# Side-chain swaps in a minibinder against a phage head-to-tail stopper

The target was a head-to-tail stopper protein from Caudoviricetes, the tailed phages, or possibly one domain of it.

Target sequence: MITPYKGRHIGPRTPVFAYRNLHNGKWSLRAEAGQHKGKVIGHADSVALIDCQLKVSESGRQRVIAEQKKNVHAGVVGTIVRDFDPRPYDWEGEYARKLSYNPYKAPTFTVDGDSVGYATMVHLADDGKAYAYGAVR

The starting binder was an 80-residue helical design: MTEEDVVFTLLDHGIDVDELFDNEDEGYLRAFERVLRRLARDPELLAGLEALFERVDFPEEREDERRAYRRALRRARRRQ

Predicted starting complex, target first:
Amino acid sequence: MITPYKGRHIGPRTPVFAYRNLHNGKWSLRAEAGQHKGKVIGHADSVALIDCQLKVSESGRQRVIAEQKKNVHAGVVGTIVRDFDPRPYDWEGEYARKLSYNPYKAPTFTVDGDSVGYATMVHLADDGKAYAYGAVR
Amino acid sequence: MTEEDVVFTLLDHGIDVDELFDNEDEGYLRAFERVLRRLARDPELLAGLEALFERVDFPEEREDERRAYRRALRRARRRQ
Repeated sequence: MITPYKGRHIGPRTPVFAYRNLHNGKWSLRAEAGQHKGKVIGHADSVALIDCQLKVSESGRQRVIAEQKKNVHAGVVGTIVRDFDPRPYDWEGEYARKLSYNPYKAPTFTVDGDSVGYATMVHLADDGKAYAYGAVR
Repeated sequence: MTEEDVVFTLLDHGIDVDELFDNEDEGYLRAFERVLRRLARDPELLAGLEALFERVDFPEEREDERRAYRRALRRARRRQ
């Protein structure tokens, strides 16, 4: 469920930058286009995004390593998919693959240990975990 | 510097980025300005933040809010 923020309309194909909000335990959805570009348009317990670019702030990563403190410095740019229904993490006959990020082990997201910067679809789950579907590269 | 990098940098310094360019509370604006003074020494960051600000649509009834953010950014630029 995506909860609109400040009464903003959330279109079915809205490009967003999604990142974890540690204060409310949800995913913040910042609009990448349209009249609300640059502002948060909603918060989601879980959300599916397509045509995804996987983003890591290298400066944020380096700060985490140097200072050994947790911060949010990674997220996903993609387009919202309305009506996503992930039945047992199996989408269109393909298995979900864990989309992992550990700043101490790699400068990027990984799938099965391989560096990835793009995924056809990403499911950002309600426990803060992420899963890739379709092609990754 | 990308918009994502700017957002994450501000978040790392304690700014509630869900409210960035979207909150007119005096306390929030003061915290934003305080962080901005510390970060103004990074011209790439400041340029990225200014670019993000210029793309944000402020309704006419929020003109005072827009002016407050613009003033904060101009003050930060003078410290470069």

The site centred on target strands carrying F17 and Y19, bordered by a helix bearing R63 and loops bearing K6, R8 and K39. The binder met it mainly with its first helix and the following loop. All structures and outcomes here were computed rather than measured, with changes in binding taken from a model's assessment of each interface.

## Trial 1: L11->F

Binder L11, in the first helix, rested against target V72. Swapping it for phenylalanine left the predicted hold much looser than in the starting design. The variant could not be placed reliably, perhaps because the larger, rigid ring did not fit.

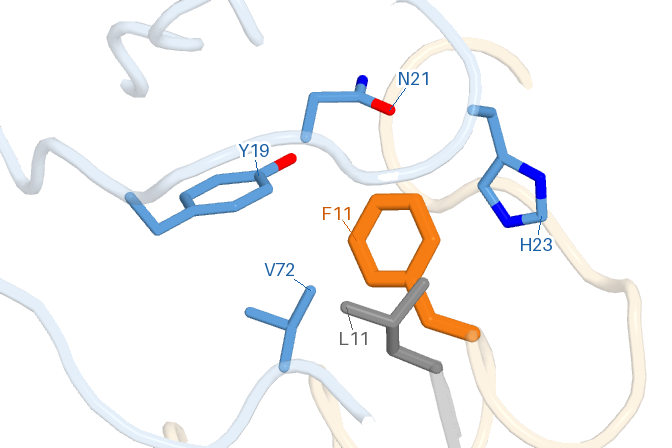
L11->F near target Y19, N21, H23 and V72, with the old side chain gray, the new one orange and target residues blue. Throughout, dashed lines are the polar contacts of just the one model drawn; the text follows the consensus of the predictions, so the two can differ.

## Trial 2: E3->A and D18->N

Binder E3, in the first helix, lay near the like-charged target E32, while loop residue D18 hydrogen-bonded to target Y19, N21, S28 and H43. The paired change seemed to hurt badly in the model, leaving no dependable pose. Asparagine replaces an acceptor oxygen with a donor group and might have upset that network, but the two swaps were not separated.

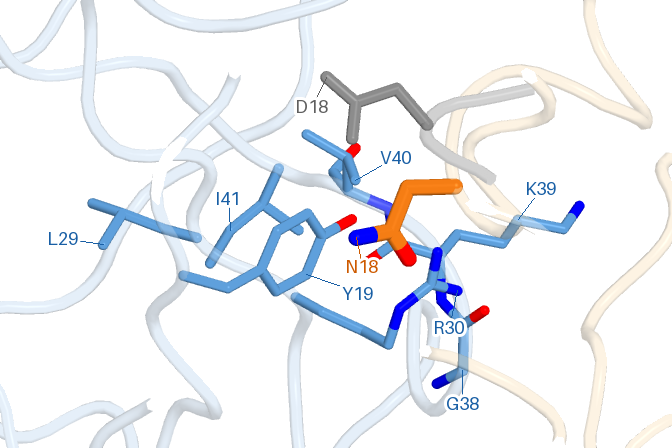
D18->N in overlay, with target Y19, R30, K39 and V40.

## Trial 3: E3->H and E4->M

Both binder glutamates sat near target E32, and E4 also lay against target F17, K55 and V77. Introducing histidine and methionine sharply decreased predicted affinity. No trustworthy complex emerged to explain why, though removing like charges was evidently no guarantee of improvement.

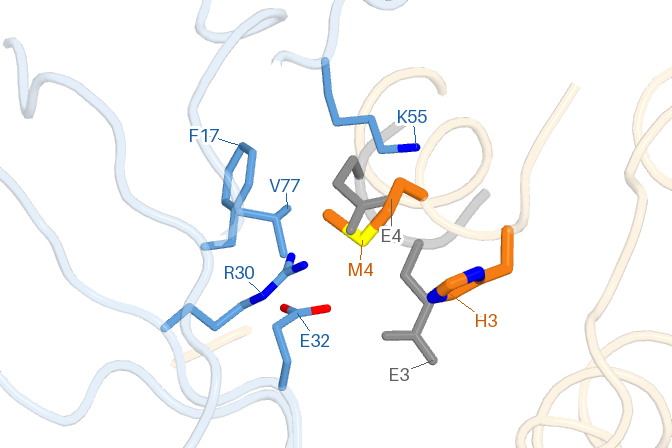
E3->H and E4->M beside target F17, R30, E32, K55 and V77.

## Trial 4: D22->N

Binder loop residue D22 formed salt bridges with target K6 and R8 and touched K39. Asparagine left the modelled hold far looser, with no settled placement. Since the amide keeps roughly the same shape, the lost negative charge was the likely cause.

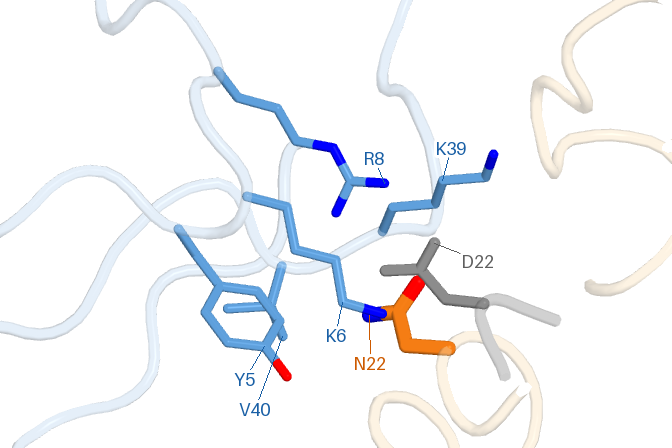
D22->N in overlay, with target K6, R8 and K39.

## Trial 5: F8->L and E63->Q

Binder F8, in the first helix, nestled among target F17, Y19, S57, V72, H73 and A74, while binder E63, in the fourth helix, had no lasting contact. The pair seemed to help predicted binding, and both swaps were carried forward in the current lead.

L8 gave up target Y19 and V72 for K55 and V56. Binder V7 and L11 now reached Y19, L11 traded V72 for H73, and binder D12 lost its packing against R63 and hydrogen bond to N71. The smaller leucine may have let the helix settle better, although its contribution was never isolated from that of Q63, which stayed off the interface.

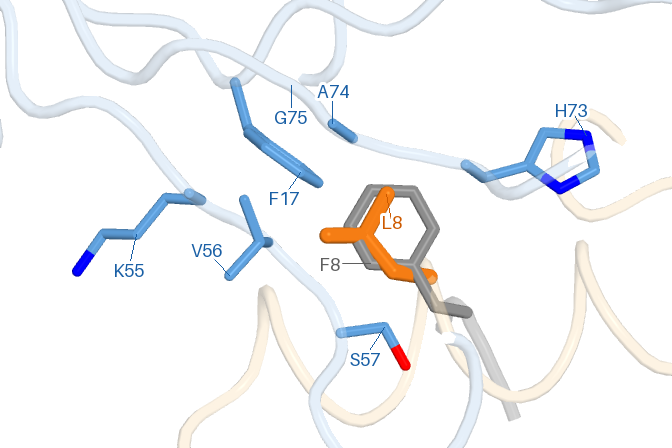
F8->L among target F17, K55, V56, S57, H73 and A74.

## Trial 6: I15->G and D18->P

In the binder loop, I15 only grazed target H23, while D18 kept its hydrogen bonds to Y19, N21, S28 and H43. Introducing glycine and proline greatly decreased computed affinity relative to the current lead, and the docking became uncertain. Proline cannot supply those bonds, and either swap could have reshaped the loop.

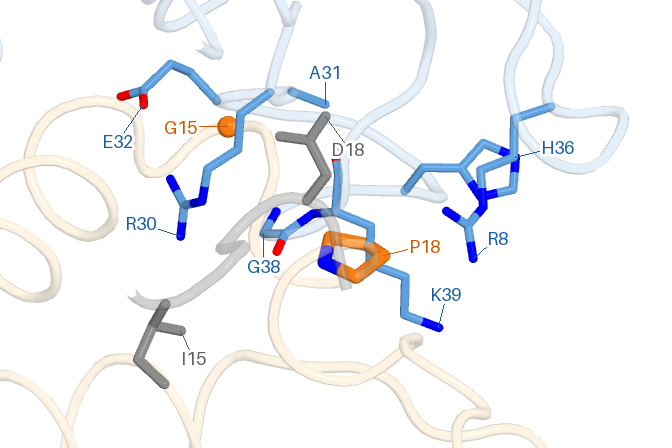
I15->G and D18->P in overlay, with target R8, R30, E32 and K39.

## Trial 7: D16->L

Binder D16, in the same loop, leaned on target H23. Leucine left the predicted hold much looser. With no reliable pose, the contacts offered no explanation, though aspartate often stabilises turns in ways leucine cannot.

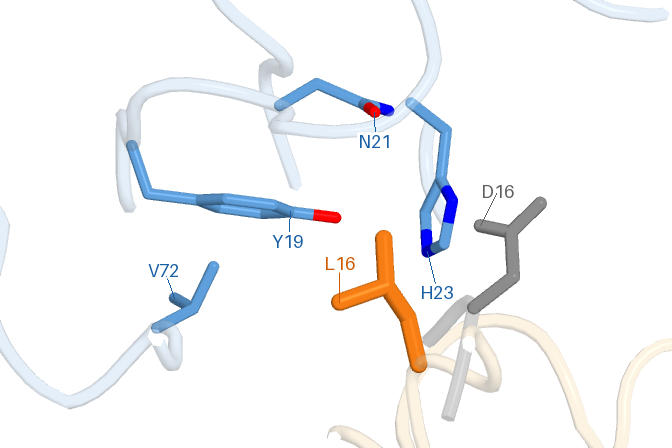
D16->L near target Y19, N21, H23 and V72.

## Trial 8: E24->D

Binder loop residue E24 had no persistent partner on the target. Shortening it to aspartate seemed to help in the model, and the swap joined the current lead. D24 formed a salt bridge with target K6, while binder D5 regained a hydrogen bond to S57 and D22 its contact with K39. The shorter side chain probably held its charge better placed for the lysine.

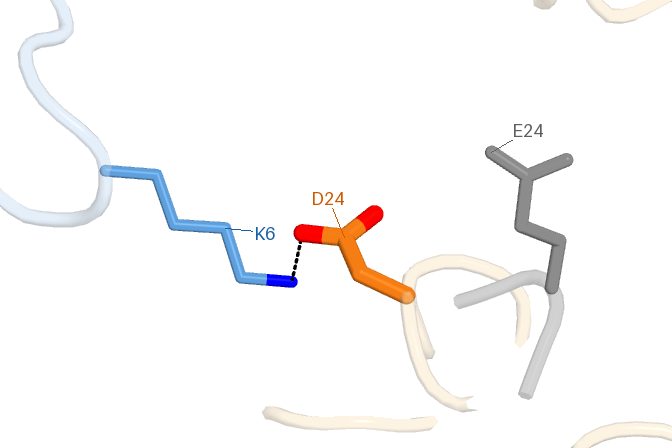
E24->D in overlay, with target K6.

## Trial 9: E4->I

Binder E4 still lay across target F17, K55 and V77, close to E32. Introducing isoleucine left predicted affinity about unchanged, and the swap was not kept. I4 retained F17 and K55. Elsewhere, binder D12 gained a salt bridge to R63 and G14 a backbone hydrogen bond to H23, while E19 lost target Y5 and D22 lost K39. These changes may have cancelled, and an acid appeared dispensable at position 4.

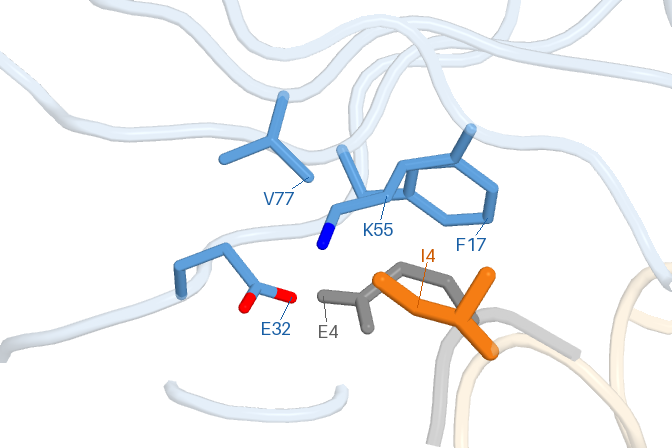
E4->I beside target F17, E32, K55 and V77.

## Trial 10: L8->M and D24->A

Binder L8 occupied the patch around target F17, H73 and A74, and binder D24 paired with K6. Methionine and alanine together left the computed hold far looser than the current lead's, without a credible pose. Alanine cannot form the salt bridge, and flexible methionine may have fitted less snugly, but their shares of the loss were unresolved.

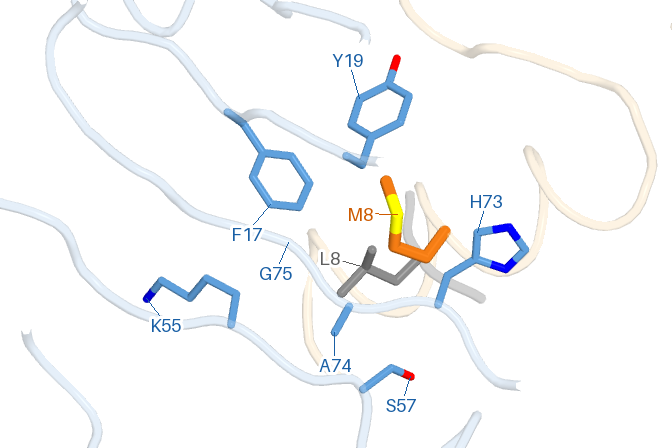
L8->M in overlay, with target F17, Y19, H73 and A74.

## Trial 11: L8->H

Here binder L8, touching target F17, K55, V56, S57, H73 and A74, was swapped alone. The change to histidine seemed to hurt predicted binding severely, and no well-defined complex resulted. Phenylalanine had been accommodated earlier, so polarity was a likelier problem than the ring itself.

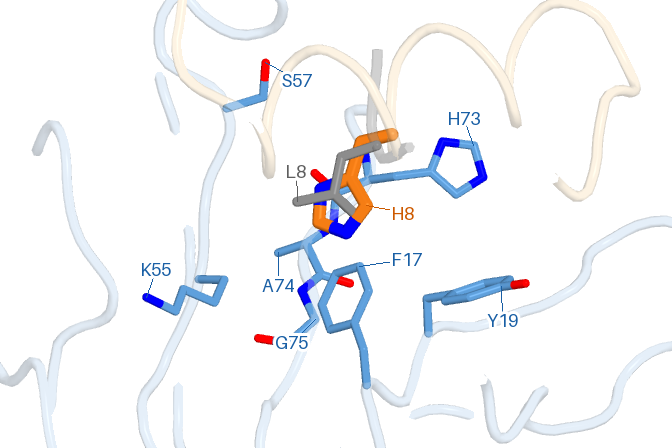
L8->H in overlay, with target F17, S57, H73 and A74.

## Trial 12: L52->E

Binder L52, in the third helix, only brushed target R30. Introducing glutamate greatly decreased modelled affinity. E52 hydrogen-bonded to target S59, but binder D5, D22 and D24 lost their respective contacts with S57, K39 and K6. A charge in place of this leucine may have disturbed the binder's own packing, at a cost the new bond could not repay.

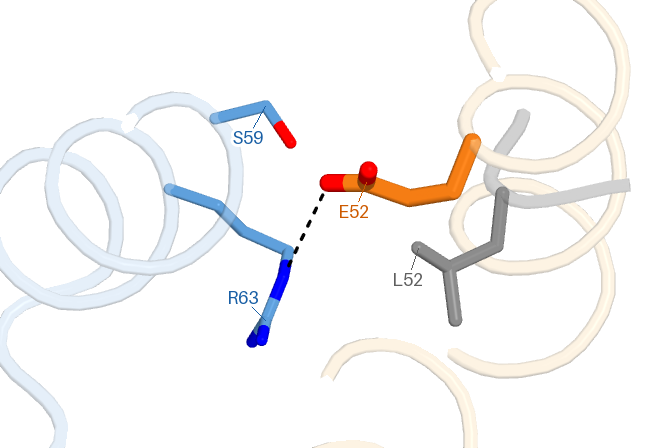
L52->E in overlay, with target S59 and R63.

## Trial 13: D12->V

Binder D12, late in the first helix, touched target V72, hydrogen-bonded to the side chain and backbone of H73, and had a backbone hydrogen bond with R63. Valine left the predicted hold much looser. The binder shifted, with V12 against target G60 and V64, and binder E4, D5 and D22 lost K55, S57 and K39 respectively. Aspartate's polar bonds had probably helped keep the helix in register.

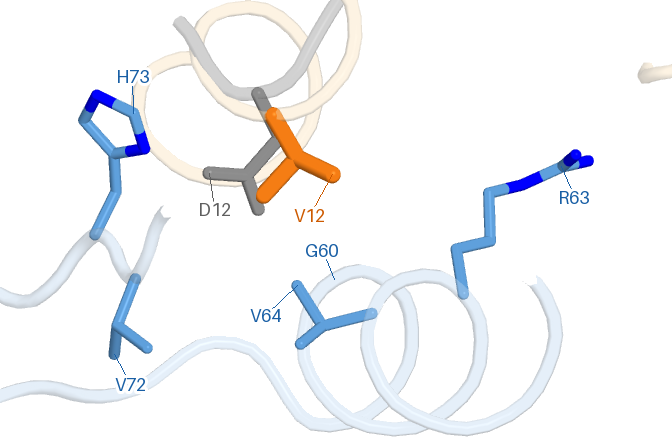
D12->V among target G60, R63, V64, V72 and H73.

## Trial 14: E4->R

This swap reversed the charge of binder E4, which sat near target E32 and against F17, K55 and V77. It seemed to hurt badly in the prediction, which found no convincing placement. Because isoleucine had been tolerated, arginine's length or its charge beside K55 was a more plausible cause than loss of the acid.

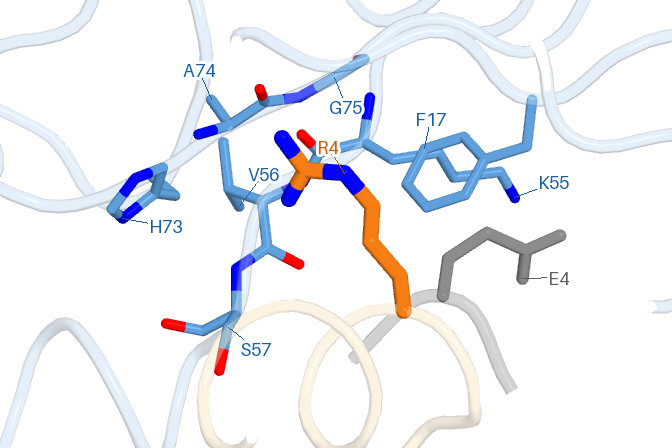
E4->R in overlay, with target F17, K55, V56 and S57.

## Trial 15: T9->D

Binder T9, in the first helix, hydrogen-bonded to target S57. Introducing aspartate increased predicted affinity, and this variant became the current lead. D9 kept S57 and added hydrogen bonds to S59 and the backbone of G60. Binder D12 gained a salt bridge with R63, although E4 lost K55, D5 its hydrogen bond to S57, and E19 its bond to Y5. The carboxylate probably suited the start of the target helix, where backbone amides lack partners.

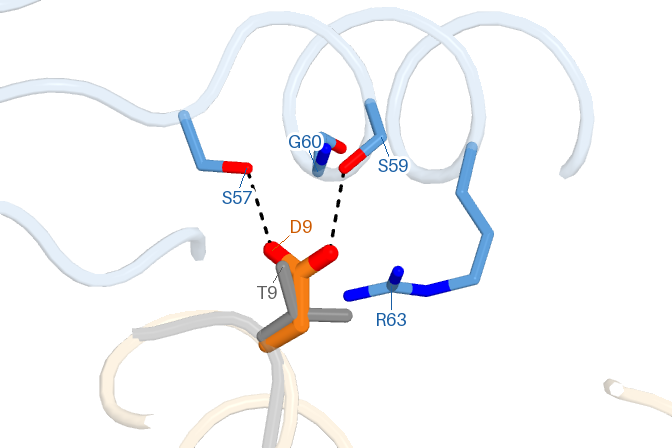
T9->D beside target S57, S59, G60 and R63.

## Trial 16: E4->R

Arginine was tried in the updated lead, where binder E4 touched target F17 and V77 and remained near E32, but no longer contacted K55. It left the modelled hold far looser, again with no reliable pose. That suggested a poor fit for arginine that did not depend on position 4 already touching K55.

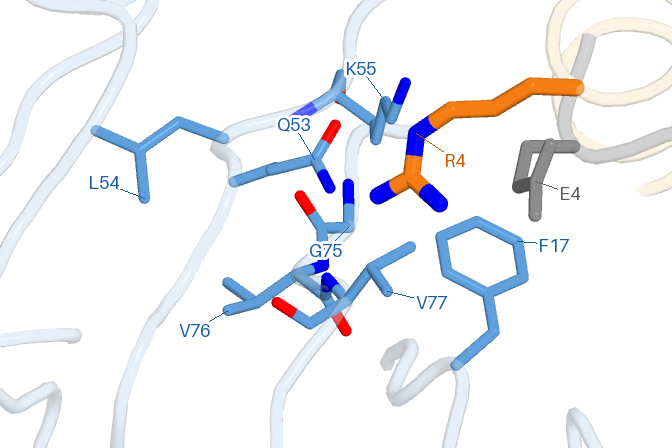
E4->R in overlay, with target F17, Q53, K55 and V77.

## What this target wants from a binder

The best design came from trial 15. It carried F8->L, T9->D, E24->D and E63->Q, and was predicted to bind far better than the start, with a confidently modelled interface.

Final sequence: MTEEDVVLDLLDHGIDVDELFDNDDEGYLRAFERVLRRLARDPELLAGLEALFERVDFPEERQDERRAYRRALRRARRRQ

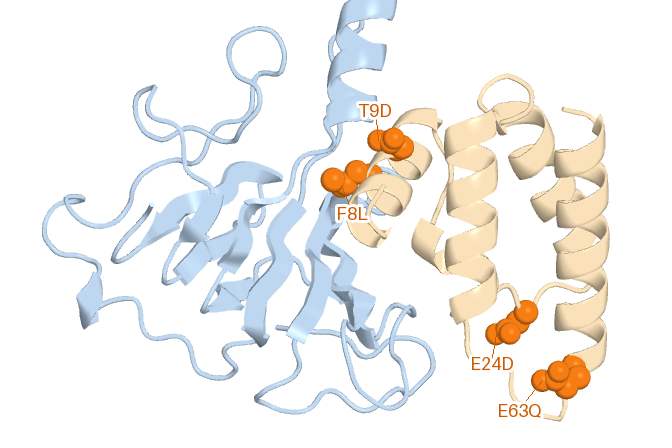
The whole final complex, with the target pale blue, the binder pale orange and side chains that differ from the start as orange spheres.

Along the binder's first helix, the predictions favored moderately sized hydrophobic side chains, V7, L8 and L11, over target F17, Y19, H73 and A74. Beside them they favored short acids, with D9 engaging target S57, S59 and G60, and D12 engaging R63 and H73. In the binder loop, they favored D18 in the polar cluster of target Y19, N21, S28 and H43, D22 against K6 and R8, and D24 against K6.

Binder position 4 accepted glutamate or isoleucine, but the predictions went against arginine there, histidine at 8 and phenylalanine at 11. They also disfavored neutralising D22, replacing D12 or D16 with a hydrophobic residue, and putting an acid in place of L52, even though that leucine hardly met the target.